Mutations in an antibody Fv modelled against a PucR helix-turn-helix domain

The target was the PucR C-terminal helix-turn-helix domain-containing protein from Streptomycetaceae.

Target sequence: MTPVHAEVPPVPAGQPGAEVLLDTLRTWLALHGSWDRTATALAIHRNTVRHRLARVADLLGVDLQDPGVRMELWFALEWLSP

Starting Fv, numbered sequentially along each chain: VH: QVQLQESGPGLVKPSETLSLTCTVSGGSISSSGYGWGWIRQPPGKGLEWIGSIYSSERTSYNPSLKSRVTISVDTSKNQFSLKMNSMTAADTAVYYCARIHVQRLGSGPLLTLMVFDYWGQGTLVTVSS VL: QSALTQPPSVSGAPGQRVAISCTGSSANNGGRRSVHWYQQLPRTAPKLLIYGNSKRPSGVPDRFSGSQSGTSASLVITGLQPEDEADYFCQSGGGFSTPPVFGTGTKVTVL

Co-folded model of the target and the binder:
Amino acid sequence: MTPVHAEVPPVPAGQPGAEVLLDTLRTWLALHGSWDRTATALAIHRNTVRHRLARVADLLGVDLQDPGVRMELWFALEWLSP
Amino acid sequence: QVQLQESGPGLVKPSETLSLTCTVSGGSISSSGYGWGWIRQPPGKGLEWIGSIYSSERTSYNPSLKSRVTISVDTSKNQFSLKMNSMTAADTAVYYCARIHVQRLGSGPLLTLMVFDYWGQGTLVTVSS
Amino acid sequence: QSALTQPPSVSGAPGQRVAISCTGSSANNGGRRSVHWYQQLPRTAPKLLIYGNSKRPSGVPDRFSGSQSGTSASLVITGLQPEDEADYFCQSGGGFSTPPVFGTGTKVTVL
Repeated sequence: MTPVHAEVPPVPAGQPGAEVLLDTLRTWLALHGSWDRTATALAIHRNTVRHRLARVADLLGVDLQDPGVRMELWFALEWLSP
Repeated sequence: QVQLQESGPGLVKPSETLSLTCTVSGGSISSSGYGWGWIRQPPGKGLEWIGSIYSSERTSYNPSLKSRVTISVDTSKNQFSLKMNSMTAADTAVYYCARIHVQRLGSGPLLTLMVFDYWGQGTLVTVSS
Repeated sequence: QSALTQPPSVSGAPGQRVAISCTGSSANNGGRRSVHWYQQLPRTAPKLLIYGNSKRPSGVPDRFSGSQSGTSASLVITGLQPEDEADYFCQSGGGFSTPPVFGTGTKVTVL
């Protein structure tokens, strides 16, 4: 009997569009969680900001409305990133 | 295919230090996108995460064990190790090493997935006088 | 650090459907964190069964499926086979700033 091999696919060198998601997240955090000010700063519609941040929340498994989460994300992006 | 094998003593005296090594074959311990972890299981009970080492540098430990656990990597031998100080009878368990498949948002610190995709066969460590 | 809660045991006859729940507190399952499932056959090491809530690694039969809603996740086994008799553990965490945590485990008995 051949054993079942449980293999997760190899990790790609980054997700497509990850830079756009990170830029949107960083901008939104810097603007104190303001959807409208973020949309203005990035020159995009607020619905686009909303969709990108919803994707970020899903990928990270976090609630972006939690102030503690926002504080930890800001610290990680500003001080732990290369 | 990647394989992991634990090695070390099966018997440890109370108050002494456990030292286990996990040898990785069929792949490099330095491969990007992977981390390496230790998990234990007391006989007849559930799984408890002990700690992990990500990207060969950063460590993360179970808060309840952190004061007495050290995980390290030896890339030249393709191995990673667990040291756990001050062993007691409550630490008697099967100890597993495992590979961690890691995904990130971008290249930075934001993990999006962490899952133990390959496990060693486990080694029983008994703490007894 | 609290474990994820699973029923201690479930059982079913061959060919039947069984479901295993995995429920966390808000601290353990921080909203939308991915849940993974492991199968541990008797006297063997755990093996990854489901990752990312619902994805099957290659080699895992499609009678195993997973889902997640809120702070609860579910593993479903359809067409239950004698070889599915094992312990099943969920796991979440291990993402940003959260340690990985395992569920309490569920013994599946095939009648």

All structures and binding effects described here were inferred by computation, not observed in experiments.

The first mutant carried heavy Gly108Leu in CDR-H3, where glycine had only grazed target Pro82. It underperformed the starting sequence in silico and was discarded. The complex could not be modelled reliably, leaving the cause unclear.

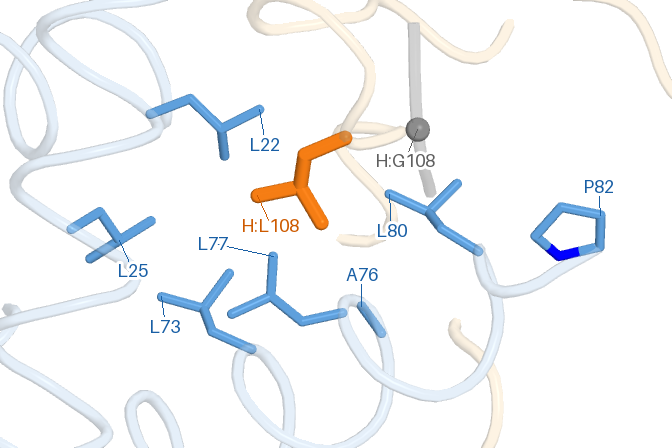
Heavy Gly108Leu near target Leu22, Leu80 and Pro82, with the old side chain gray, the new one orange and target residues blue. These views use one predicted model apiece and draw its polar contacts as dashes; a bond that most other predictions lack is treated as absent in the text.

Heavy Leu110Ile altered a CDR-H3 residue resting on target Leu60, Leu73 and Leu77. Predicted binding was essentially unchanged, and the parent sequence was retained. Although the pose shifted, isoleucine met the same helical leucines, suggesting that either aliphatic shape suited this greasy patch.

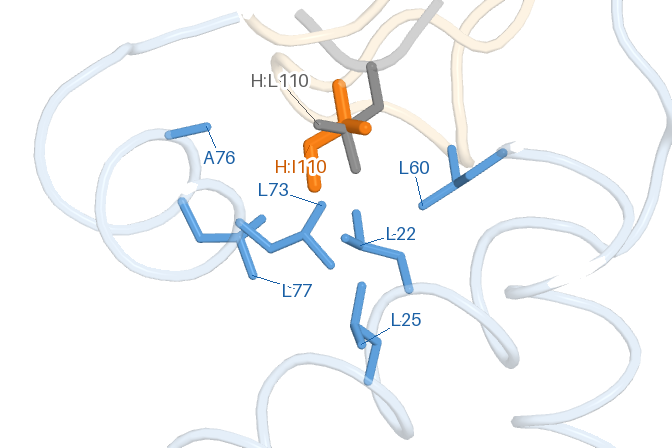
Heavy Leu110Ile among target Leu60, Leu73 and Leu77.

The next mutant combined heavy Gly108Ile, Leu111His and Tyr118Ile in CDR-H3 with light Arg33Tyr in CDR-L1. The old heavy residues had brushed target Pro82, Leu60 and the Ala6–Glu7 segment, respectively, while light Arg33 had hydrogen-bonded to the backbone of target Leu60 and Gly61. This combination outperformed the parent sequence in silico and replaced it. In a shifted pose, heavy Ile108 lay against target Leu22 and Leu80, heavy Ile118 met target His5, and heavy His111 made little contact. Light Tyr33 covered target Val62 and hydrogen-bonded to Glu72, and heavy Arg99 gained a salt bridge to target Glu7. Added hydrophobic burial and polar pairing plausibly helped, but no single mutation could be credited.

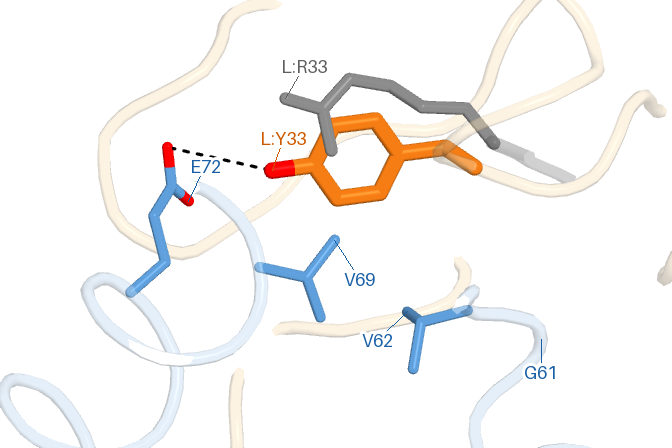
Light Arg33Tyr near target Gly61, Val62 and Glu72, with the old binder laid onto the new pose.

Heavy Tyr34His, Leu110Tyr and Thr112Val were then tested with light Thr98Asn. Heavy Tyr34, in CDR-H1, had no steady contact; heavy Leu110 occupied the leucine patch, heavy Thr112 hydrogen-bonded to the target Leu60 backbone, and light Thr98, in CDR-L3, bonded to target Glu72. The set was predicted to weaken binding and was dropped. Heavy Tyr110 formed a hydrogen bond to target Glu72, but heavy Val112, lacking a hydroxyl, lost its backbone bond, and light Asn98 scarcely reached Glu72. These losses may have outweighed the gain.

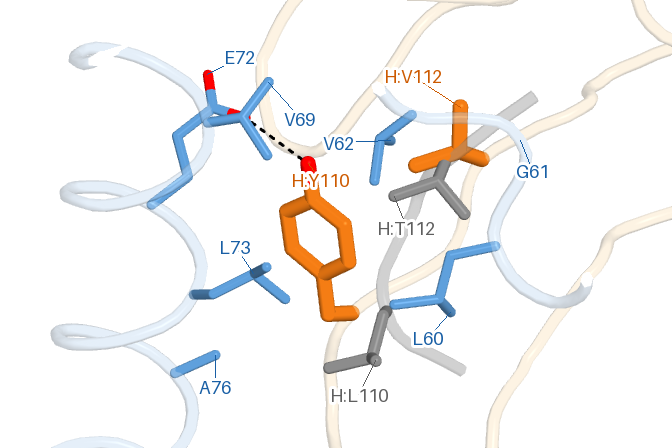
Heavy Leu110Tyr and Thr112Val beside target Leu60, Val62, Glu72 and Leu73.

Heavy Val115Ile and Ile118Leu changed CDR-H3 residues lying against target Val8 and His5, respectively. The pair underperformed in silico and was not kept. Heavy Leu118 still met His5, but heavy Ile115 largely lost Val8, suggesting that packing on the target's N-terminal loop depended on side-chain shape.

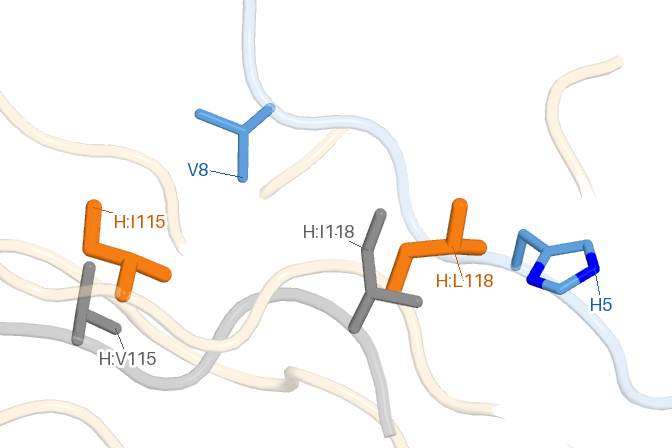
Heavy Ile118Leu and Val115Ile with target His5 and Val8.

Heavy Leu110Phe replaced the leucine that contacted target Leu60, Leu73, Ala76 and Leu77. This mutation was predicted to strengthen binding and entered the parent sequence. The ring kept Leu60, Leu73 and Ala76 and exchanged Leu77 for Leu22. A larger, wholly nonpolar side chain probably filled the space between these helical residues more completely.

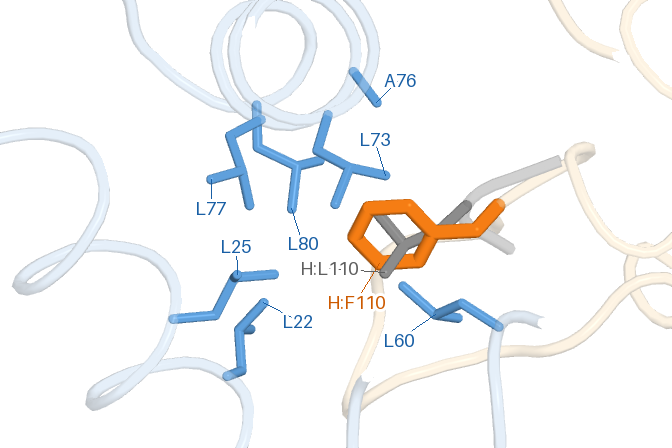
Heavy Leu110Phe among target Leu22, Leu60, Leu73 and Ala76.

Heavy Asp117Asn neutralized a CDR-H3 aspartate that sat near the like charge of target Glu7 and hydrogen-bonded to the Val8 backbone. The mutant performed comparably in silico, so aspartate stayed. Asparagine bonded to the target Ala6 backbone instead, and nearby packing on Glu7, Val8 and Pro9 diminished, perhaps cancelling any relief from repulsion.

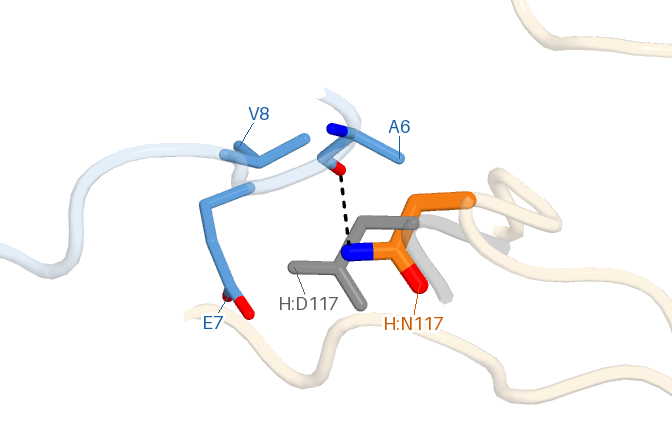
Heavy Asp117Asn beside target Ala6, Glu7 and Val8.

Another mutant carried heavy Gly35Tyr (CDR-H1), Arg58Ser (CDR-H2), Pro109Ser and Ile118Tyr (both CDR-H3). Of the old residues, only Ile118 had steady contacts, with target His5 and Glu7. It underperformed severely in silico and was rejected. No dependable pose emerged. Replacing both a glycine and a proline might have disturbed the loops, but the cause was unresolved.

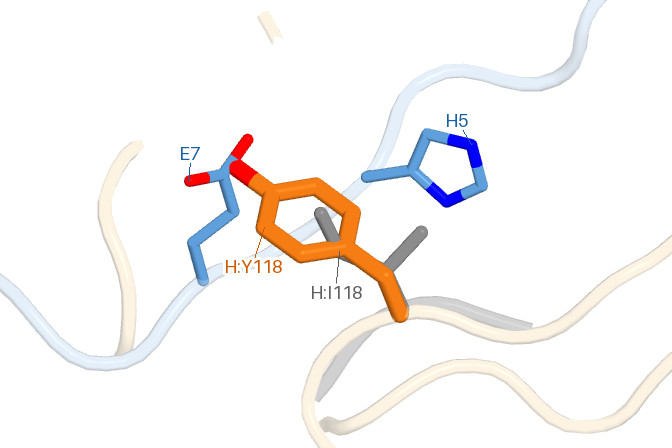
Heavy Ile118Tyr near target His5 and Glu7, with the mutant laid onto the parent pose.

Light Phe96Tyr added a hydroxyl to a CDR-L3 residue that leaned on target Glu72 and bonded to it through its own backbone. Predicted binding held level, and the mutation was not adopted. Tyrosine contacted target Ala76 instead, while light Ser97 gained a hydrogen bond to Glu72, apparently an even exchange.

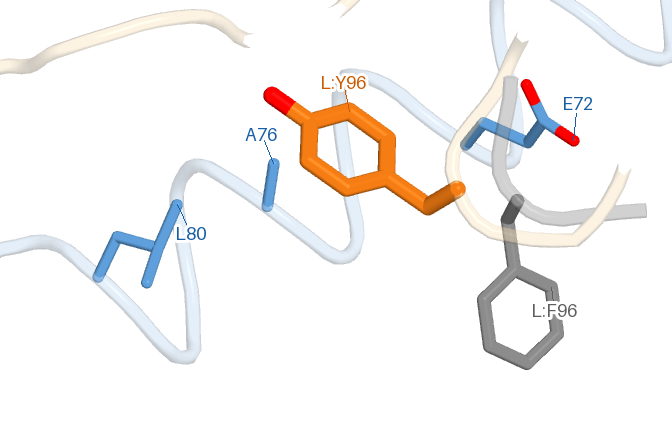
Light Phe96Tyr near target Glu72, Ala76 and Leu80.

Heavy Gly35Tyr was next tested alone, at a position without steady target contact. It was predicted to weaken binding, and glycine was retained. Tyrosine did not engage the target either, so its bulk may have acted indirectly on the loops. It could have accounted for part of the earlier combination's decline.

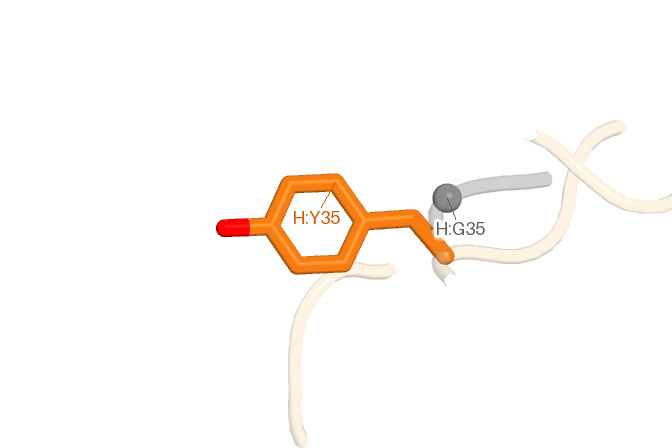
Heavy Gly35Tyr, with no target residue close enough to be drawn.

Heavy Leu105Ala and Ser107His in CDR-H3 were combined with light Gly31Met (CDR-L1) and Gly95Leu (CDR-L3). Heavy Leu105 had nestled against target Leu22, Val56 and Leu60, whereas the others only skimmed target Glu19, Asp63 and Glu72, respectively. A large loss of binding was predicted, and the mutant was discarded. Its placement was uncertain; truncating a hydrophobic anchor and crowding the glycine sites were both plausible causes.

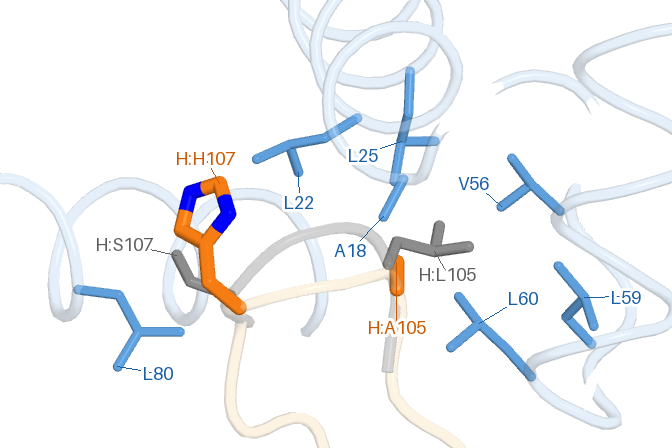
Heavy Leu105Ala and Ser107His near target Ala18, Leu22, Val56 and Leu60.

Heavy Ser107Gly was paired with light Gly93Pro in CDR-L3. The serine had grazed target Glu19, and the glycine had no steady contact. The mutant matched the parent sequence in silico and was set aside. Neither new residue engaged the target appreciably, although heavy Gln103 regained a hydrogen bond to the target Leu59 backbone, heavy Leu105 reached target Ala18, and heavy Ile108 traded target Leu22 for Ala76.

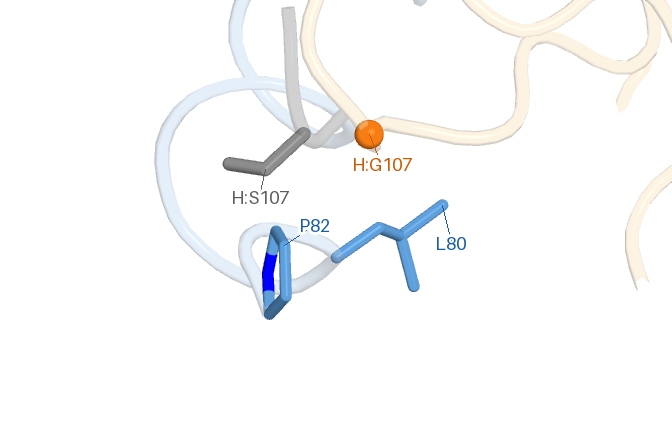
Heavy Ser107Gly near target Leu80 and Pro82.

Heavy Ser107Gly was also paired with heavy Ser32Gly, at a CDR-H1 position lacking steady contact. This mutant outperformed the parent sequence in silico, and both glycines were carried forward. Neither held a target contact. The preceding mutant's gains recurred, this time without heavy Ile108 losing target Leu22. Added flexibility may have helped the loops settle, but the contacts did not clearly explain the result, and neither mutation was tested alone.

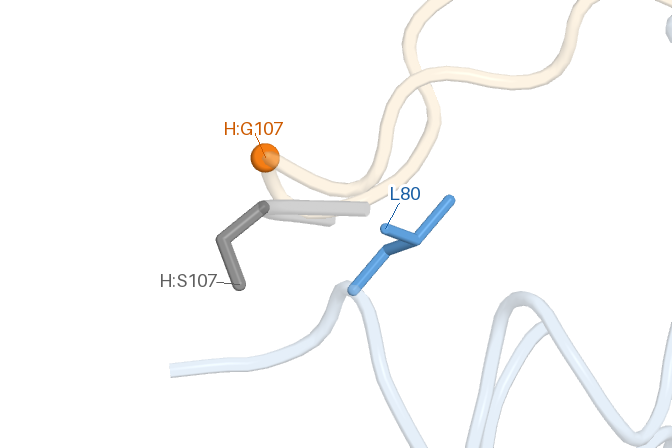
Heavy Ser107Gly near target Leu80.

Heavy Met114Leu changed a CDR-H3 residue with no persistent target contact. The mutant underperformed in silico, so methionine remained. The interface contacts were unchanged and offered no explanation.

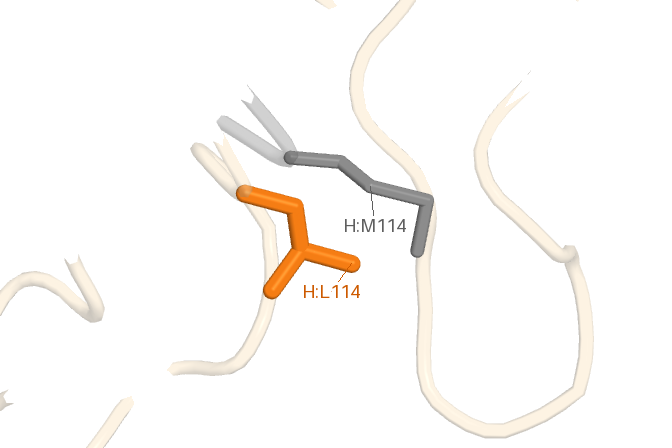
Heavy Met114Leu, with no target residue near enough to be shown.

Heavy Leu105Asn and Asp117Glu were tested with light Ser34Thr (CDR-L1) and Lys55Arg (CDR-L2). Heavy Leu105 had contacted target Ala18, Leu21 and Leu22, and heavy Asp117 target Glu7 and Val8. Light Ser34 had shared a backbone hydrogen bond with target Gly61, and light Lys55 a salt bridge with target Asp58. The set was predicted to weaken binding sharply and was rejected. No reliable complex was obtained. A polar amide in a hydrophobic site was a plausible cause, though the other mutations may have contributed.

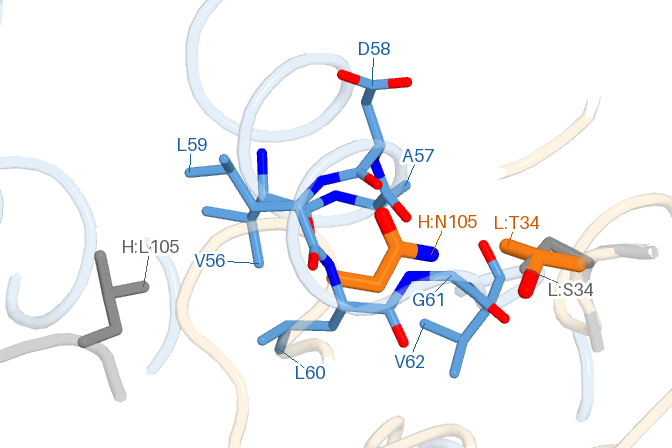
Heavy Leu105Asn and light Ser34Thr near target Val56, Leu60 and Gly61, with the mutant laid onto the parent pose.

The best design carried heavy Ser32Gly, Ser107Gly, Gly108Ile, Leu110Phe, Leu111His and Tyr118Ile, plus light Arg33Tyr. It far outperformed the starting sequence in silico, with a confidently modelled interface.

Final Fv: VH: QVQLQESGPGLVKPSETLSLTCTVSGGSISSGGYGWGWIRQPPGKGLEWIGSIYSSERTSYNPSLKSRVTISVDTSKNQFSLKMNSMTAADTAVYYCARIHVQRLGGIPFHTLMVFDIWGQGTLVTVSS VL: QSALTQPPSVSGAPGQRVAISCTGSSANNGGRYSVHWYQQLPRTAPKLLIYGNSKRPSGVPDRFSGSQSGTSASLVITGLQPEDEADYFCQSGGGFSTPPVFGTGTKVTVL

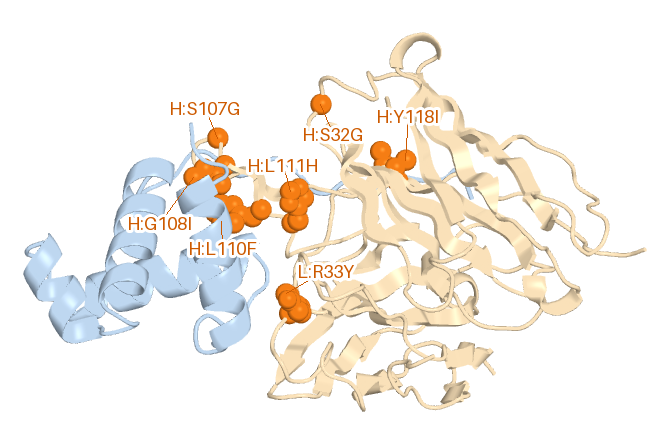
The final complex, with the target pale blue, the binder pale orange and side chains that differ from the start as orange spheres.

Overall, the predictions favored hydrophobic side chains at heavy 105, 108 and 110, covering the target's helical Leu21, Leu22, Leu60, Leu73, Ala76 and Leu77. Phenylalanine at heavy 110 was the only gain isolated to one mutation, and isoleucine at heavy 108 succeeded in combination where leucine alone had not. Around this core, the favored design used hydrogen bonds from heavy Gln103, heavy Thr112 and light Ser34 to the target's 59–61 backbone, and from light Tyr33 to target Glu72. Heavy Arg99, light Lys55 and light Arg32 paired with target Glu7, Asp58 and Asp66, respectively, while heavy Val115 and Ile118 lay along the target's N-terminal loop. The predictions disfavored tyrosine at heavy 35 and leucine at heavy 114, although neither touched the target steadily. On evidence from combined mutations only, they also argued against a small or polar residue at heavy 105 and against removing the hydroxyl at heavy 112.